The target is S-adenosylmethionine decarboxylase from Bacteria candidate phyla, possibly a single domain of it.

Target sequence: MKITTVSFLFSEGEHDLLNDKQAVHDLLHDIVKVANLTPLDYSVHAFEPQGLSATLILSESHIALHTWPEDGTGYVLLSSCMQPDENFIPAASDLIQKAFRASVNTAKELV

Starting binder sequence: SDEEEEEIRETMQSLLERMEETDDEEEAEEIFEEALQLLSEVLSNPDLPQEFRAEIREQFLQIMEAYEAQ

Backbone model:
Amino acid sequence: MKITTVSFLFSEGEHDLLNDKQAVHDLLHDIVKVANLTPLDYSVHAFEPQGLSATLILSESHIALHTWPEDGTGYVLLSSCMQPDENFIPAASDLIQKAFRASVNTAKELV
Amino acid sequence: SDEEEEEIRETMQSLLERMEETDDEEEAEEIFEEALQLLSEVLSNPDLPQEFRAEIREQFLQIMEAYEAQ
């Protein structure tokens, strides 16, 4: 089974949104919905003094998010058994930008 | 385990050194992607102690700073 990984690097995000557990939770579930994948288990960890790491486990896949509110940056990584279609990357990028008021600087499939 | 943690520390340090030494933009991007994948595996692994995961997150920031300096 082939695993395809897609990464998104974003910047200029709002500090409070990047440290907001509900915003992160909702974003990950929205991305998974766009990918037409089924969420199984969600976890989040808050670092001191700030920053979140969240994982949403999917059937044979996962999506992870990490934020650095002090820099306005973050990263989303989706590892999945399906190939991303041409609409997924723009749609997920829009969701990230909306959720954090951020700019997605890099969005690409990793080899 | 302590051995697994030390291997991860050594890998992250090696990636930082490679990032600081490279002047090839394509290689720098490849190094950054490797570091980010390792970070994601570490941060998502509940069997690793939270203090260690926080430590690796801090190491990654050094790599990110070096990458941005490219």

All structures and effects on binding described here are computed predictions, not laboratory measurements.

## Variant 1: R57H/L61K

Both substitutions lie in helix 3 of the starting binder, whose placement is too uncertain to assign contacts. For this variant, the predicted strength of binding stays about the same, so the start remains the incumbent, the design to beat. H57 rests against target F47 and W68, while K61 lies on W68 and forms a salt bridge with target D71. These plausible contacts bring no net gain.

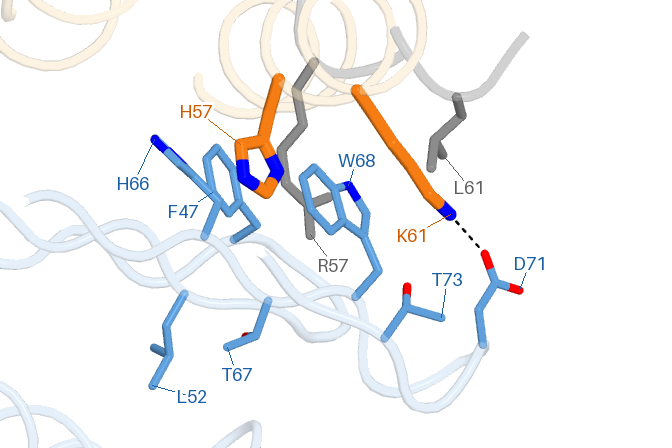
R57H/L61K near target F47, W68 and D71, with old side chains gray, new ones orange and target residues blue. Only one of the repeated predictions is pictured each time, with dashes for its possible hydrogen bonds; the discussion ignores those that don't recur across predictions.

## Variant 2: S44A/R57M

The binder is changed by S44A in helix 2 and R57M in helix 3, neither old residue having reliable contacts. What follows for predicted binding is impairment. The variant also lacks a dependable placement, so contacts cannot explain the loss.

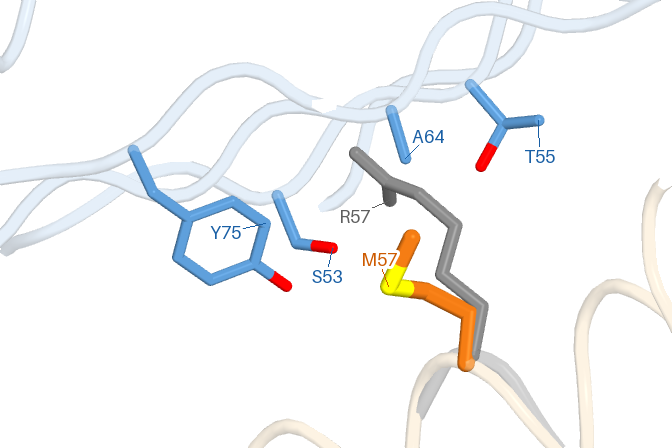
R57M with target S53, T55, A64 and Y75, the old binder overlaid on the new pose.

## Variant 3: E3G/L61K

L61K now comes with E3G in helix 1, again on the uncertainly placed start. After these substitutions, the binder is predicted to bind more tightly, and this becomes the incumbent. G3 makes no lasting contact, while K61 again meets target W68 and D71. Lysine suits an aromatic ring beside an acid, offering a hydrocarbon stem and a positive tip, though neither substitution is tested alone.

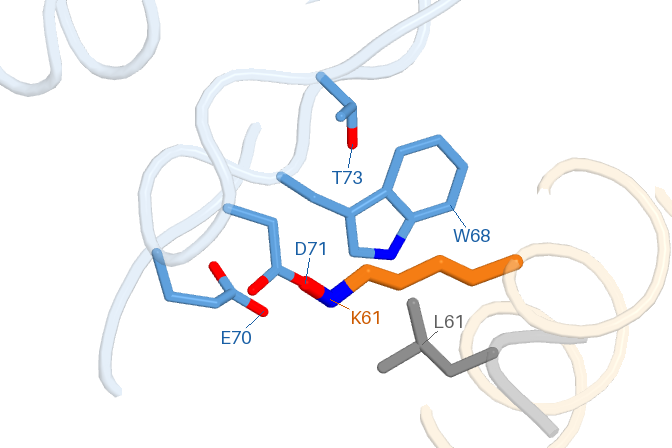
L61K beside target W68, E70 and D71.

## Variant 4: L36R/R57F

Binder L36, in helix 2, packs against target Y75. Binder R57 lies against target F47 and W68 and hydrogen-bonds to S53 and the backbone of L52 and T67. What L36R/R57F does to predicted binding, relative to the incumbent, is reduce it sharply. No reliable binding arrangement remains. Putting charge into a hydrophobic contact and removing arginine's hydrogen bonds could each be responsible.

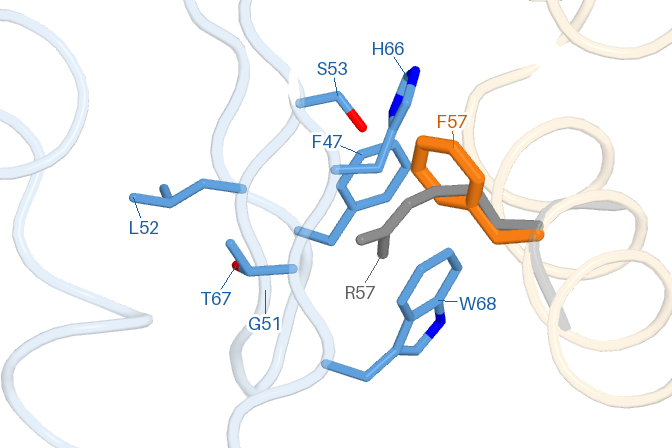
R57F among target F47, S53, T67 and W68, the variant overlaid on the earlier pose.

## Variant 5: M64R

Binder M64, in helix 3, touches target L9 and W68. For the M64R variant, the predicted strength of binding grows greatly, making it the incumbent. R64 keeps the W68 contact and adds a salt bridge to target D71 and a hydrogen bond to T73. Arginine probably helps by reaching polar partners that methionine cannot satisfy. The binder also shifts, bringing its E33 to target K108, Q37 to L110 and L39 to W68, so the benefit may be partly indirect.

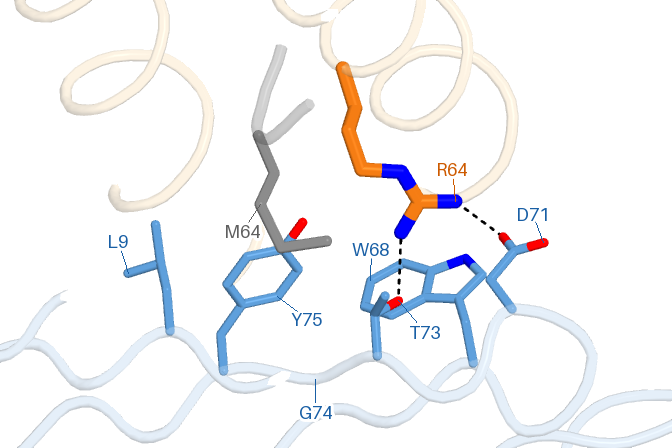
M64R with target L9, W68, D71 and T73.

## Variant 6: L43F/R57P

The binder is changed by L43F/R57P. Its L43, in helix 2, sits against target S53 and H66, while R57 contacts target F47, W68 and the T67 backbone. What follows for predicted binding is severe impairment. The binder moves, with F43 meeting target A64 and Y75, and P57 meeting H66 and W68. Proline cannot donate hydrogen bonds and tends to break helices, but the bulkier F43 may also contribute.

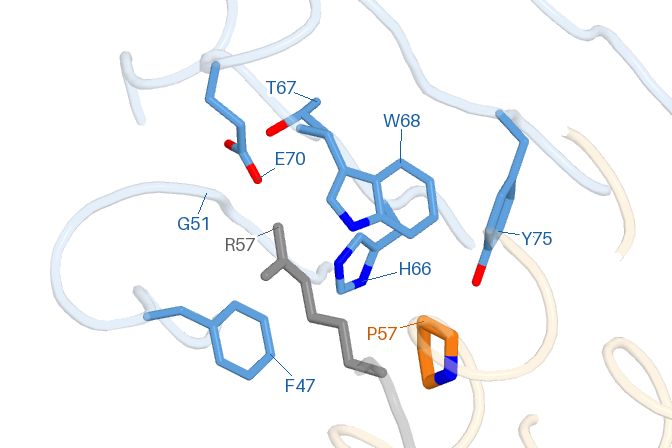
R57P near target F47, H66, T67 and W68.

## Variant 7: L36F/R64K

Binder L36 nestles against target Y75 and L77, and binder R64 engages target W68, D71 and T73. After L36F/R64K, the binder is expected to bind far more loosely. F36 spreads onto target A64 and H66, K64 lacks the D71 salt bridge, and a shift separates binder E33 from target K108 and L110. Either the larger ring or lysine's shorter reach could be the cause.

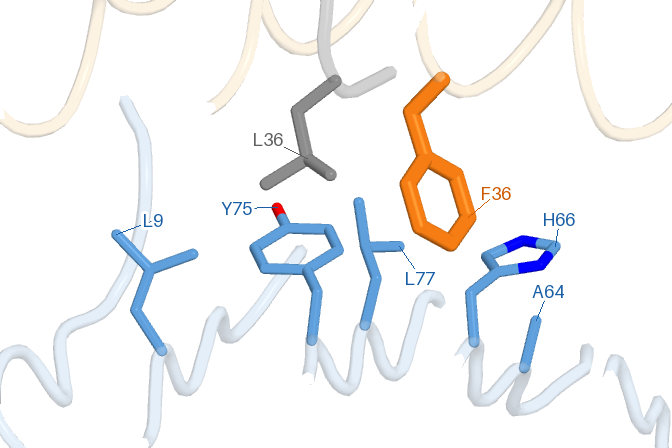
L36F with target A64, H66, Y75 and L77.

## Variant 8: S44A

Binder S44 touches and hydrogen-bonds to target T55. What S44A does to predicted binding is reduce it greatly. A44 only grazes T55, and a new hydrogen bond from binder Q50 to target H45 does not compensate. Since the substitution removes only a hydroxyl, that group probably helps anchor helix 2.

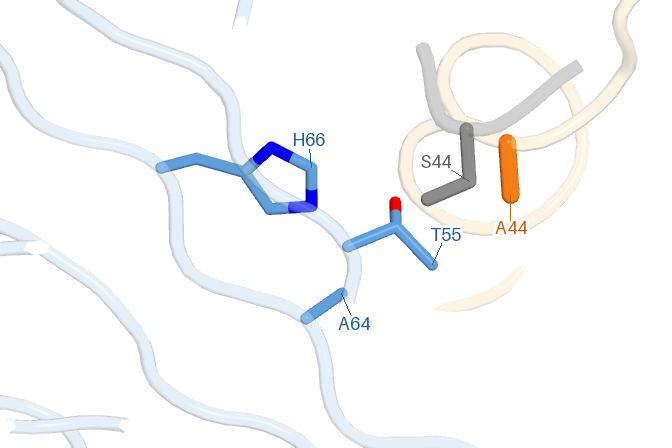
S44A beside target T55, A64 and H66.

## Variant 9: A54V/F60M

In helix 3, binder A54 touches target F47, and binder F60 lies against target W68 and Y75. For the A54V/F60M variant, the predicted strength of binding grows, and it becomes the incumbent. V54 stays on F47, while M60 keeps only Y75. Binder L39 gains target Y75 and binder Q50 bonds to target H45, although R64 loses its salt bridge. Valine may cover F47 better, or flexible methionine may let neighbours settle; their effects cannot be separated.

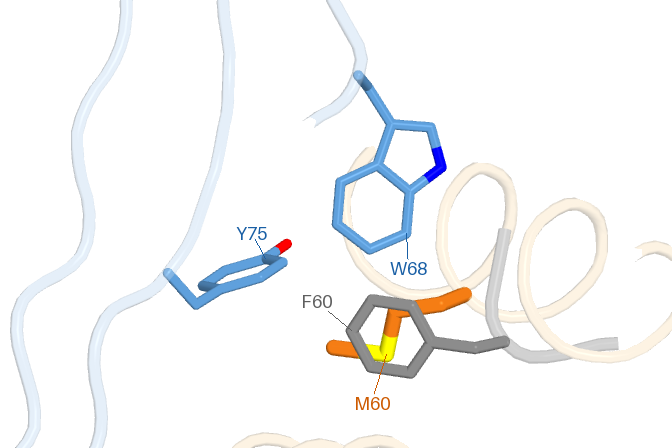
F60M next to target W68 and Y75.

## Variant 10: R57W

The binder is changed by R57W. Its R57 now packs against target F47 and W68 and hydrogen-bonds to the backbone of target Q50 and T67, while its own backbone bonds to W68. What follows for predicted binding is severe impairment. W57 keeps the aromatic contacts but none of those bonds, and binder S44 loses its bond to target T55. Packing alone apparently cannot replace arginine's polar network.

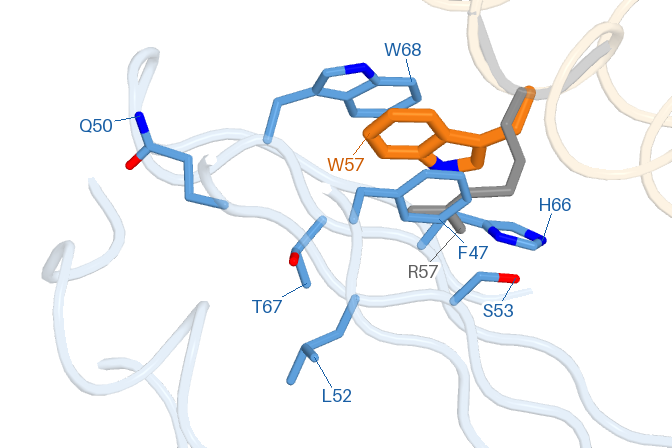
R57W among target F47, Q50, T67 and W68, the old binder overlaid on the new pose.

## Variant 11: E29D/R57H

Binder E29, in helix 2, forms a salt bridge with target K108, and R57 ties into the target backbone beside F47 and W68. After E29D/R57H, the binder is predicted to bind much more loosely. D29 holds no stable contact, perhaps because aspartate is one carbon shorter. H57 packs against both rings and bonds to W68, but misses the backbone of target Q50 and T67. Either loss could matter.

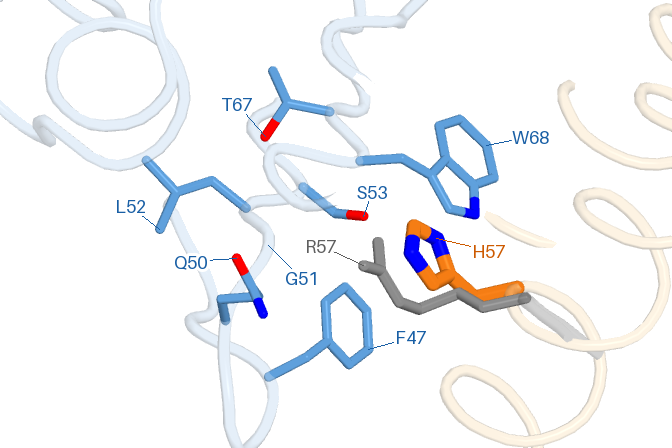
R57H with target F47, Q50, T67 and W68.

## Variant 12: Q50E

Binder Q50, in helix 3, hydrogen-bonds to target H45 and touches F47. What Q50E does to predicted binding is essentially nothing, and the incumbent stays. E50 keeps the H45 bond, plausibly because glutamate can accept hydrogen bonds as glutamine does. Its F47 contact and the bridge from binder K61 to target D71 disappear without evident cost.

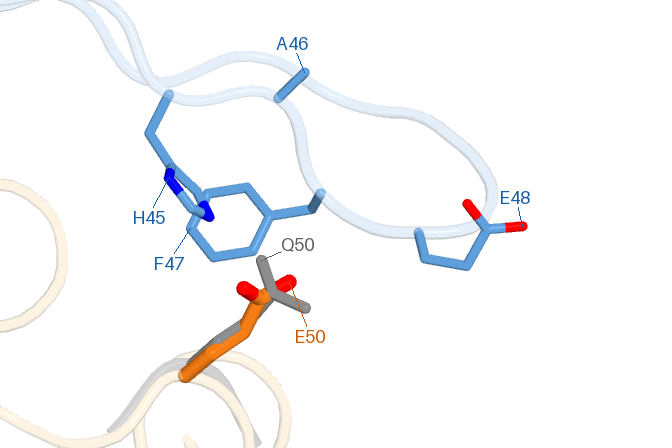
Q50E beside target H45 and F47.

## Variant 13: Q37K/Q50M

Binder Q37, in helix 2, rests on target L110, while binder Q50 engages target H45 and F47. For the Q37K/Q50M variant, the predicted strength of binding shrinks greatly. K37 retains L110 and adds a bond to the target V111 backbone, but M50 finds no lasting partner, and binder R57 loses its backbone bond to target W68. Losing the polar group at position 50 is a plausible cause, though K37 is not cleared.

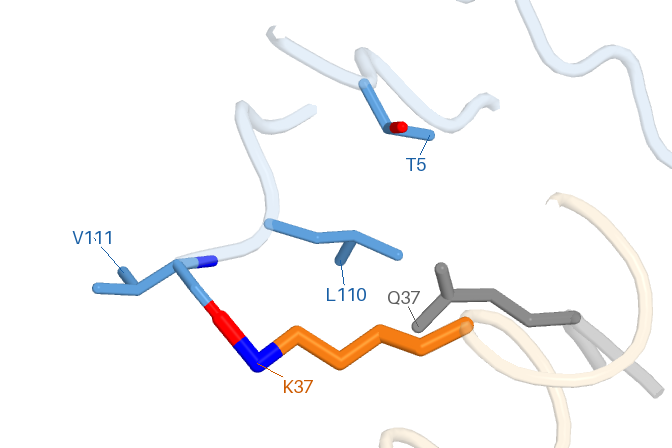
Q37K near target T5, L110 and V111.

## Variant 14: R57H

The binder is changed by R57H alone, replacing the arginine that links target F47 and W68 with the nearby backbone. What follows for predicted binding is severe impairment. H57 touches target F47, H66 and W68 and bonds to S53, but the backbone bonds vanish and binder Q37, L39 and S40 lose contacts. Histidine probably lacks the necessary reach. Its neutral showing in variant 1 came alongside L61K, against a start with no settled interface to lose.

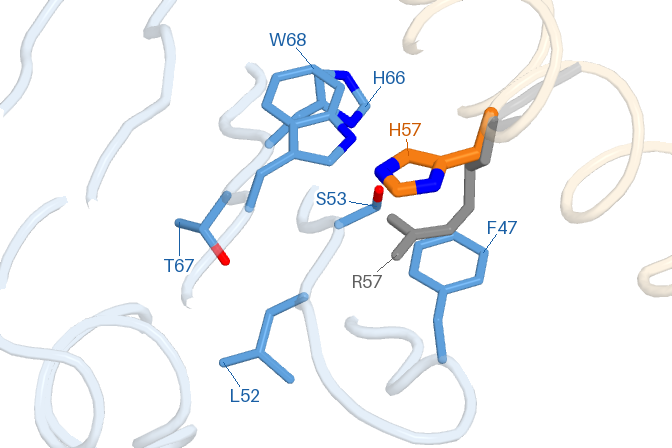
R57H with target F47, S53, H66 and W68, the old binder overlaid on the new pose.

## Variant 15: R57H/E58Q

The same substitution of the backbone-bonding R57 is paired with E58Q, at a binder glutamate close to the like-charged target E70. After R57H/E58Q, the binder is expected to bind far more loosely. Q58 has no stable partner, H57 makes no hydrogen bonds to the target, and a shift brings binder E65 near target D71. Any relief from repulsion seems too small to offset losing arginine.

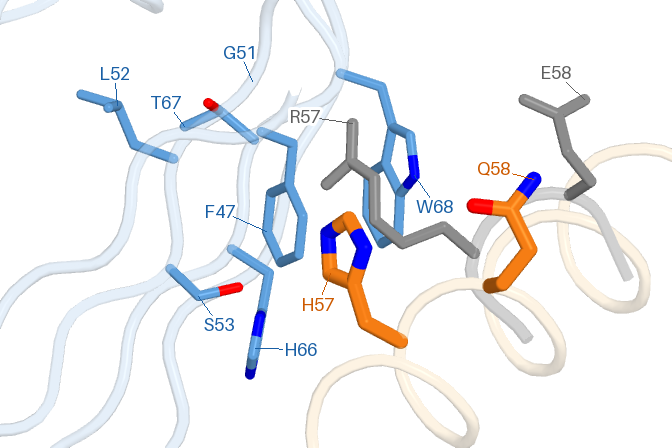
R57H/E58Q with target F47, H66, T67 and W68.

## Variant 16: Q50E/A69K

Binder Q50 contacts target H45 and F47, whereas A69, at the end of helix 3, has no regular partner. What Q50E/A69K does to predicted binding is next to nothing, leaving the incumbent in place. E50 keeps both contacts, and K69 stays out of the interface. The bridge from binder K61 to target D71 again looks dispensable.

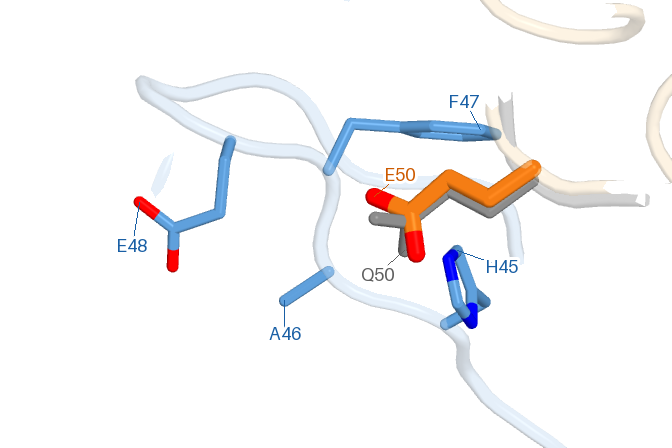
Q50E near target H45, A46 and F47.

## Variant 17: L39K/K61H

Binder L39, in helix 2, packs against target W68 and Y75. Binder K61 lies on W68 and pairs with target E70 and D71. For the L39K/K61H variant, the predicted strength of binding shrinks sharply. The binder can no longer be placed reliably. Burying lysine among aromatic rings is probably costly, and mostly neutral histidine is a poor partner for acids, so both may contribute.

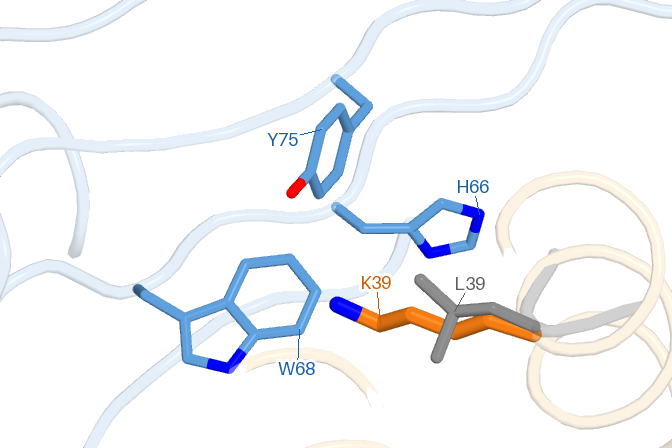
L39K with target H66, W68 and Y75, the variant overlaid on the earlier pose.

## Variant 18: M19Q/V54K

The binder is changed by M19Q/V54K. Its M19, in helix 1, has no persistent target contact, and V54 touches target F47. What follows for predicted binding is no net effect, so the incumbent stands. Q19 remains uninvolved, while K54 keeps F47 and bonds to the target E48 backbone. Lysine's stem may stand in for valine. Binder R57 gains a bridge to target E70 as K61 loses its bridge to D71.

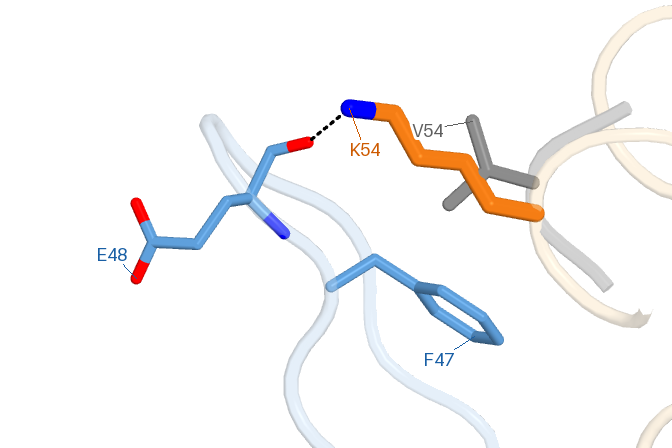
V54K beside target F47 and E48.

## Variant 19: V54A/K61H

Binder V54 sits on target F47, and binder K61 engages target W68, E70 and D71. After V54A/K61H, the binder is predicted to bind much more loosely. A54 still touches F47, but H61 keeps only a hydrogen bond to D71. Binder Q50 loses its bond to target H45, and R57 its bond to the target Q50 backbone. Both reduced packing and lost charge are plausible causes.

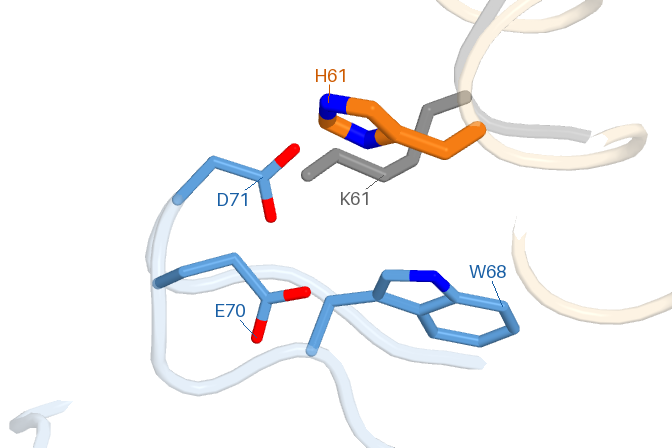
K61H with target W68, E70 and D71.

## What the target wants

The best design is variant 9, which carries E3G/A54V/F60M/L61K/M64R. It has a confidently modelled interface and is predicted to bind far better than the start.

Final binder sequence: SDGEEEEIRETMQSLLERMEETDDEEEAEEIFEEALQLLSEVLSNPDLPQEFRVEIREQMKQIREAYEAQ

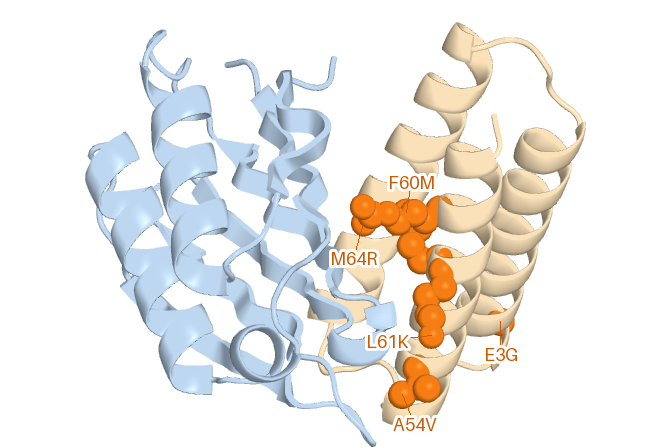
The final complex, with the target pale blue, the binder pale orange and side chains that differ from the start as orange spheres.

The predictions favor a hydrophobic core in which binder F32, L36, L39, L43 and M60 cover target L9, H66, W68, Y75 and L77. Around it, binder S40 and S44 hydrogen-bond to target H66 and T55, and binder E29 and E33 pair with target K108. Of these, the S44 hydroxyl has the most direct support.

On helix 3, the clearest preferences are for arginine at 57, packing against target F47 and W68 while bonding to backbone, and at 64, which ends up against target T73 and Y75 and bonded to the F10 backbone. Lysine at 61 suits target W68 and its acidic neighbours, although the D71 bridge itself seems optional. Position 50 accepts glutamine or glutamate facing target H45, and position 54 accepts valine or lysine against F47.

The predictions argue against replacing binder R57 or removing the S44 hydroxyl. More tentatively, since these come only from paired substitutions, they disfavor charge at binder positions 36 and 39, bulky rings at 36 and 43, a shorter acid at 29, methionine at 50, histidine at 61 and lysine at 64.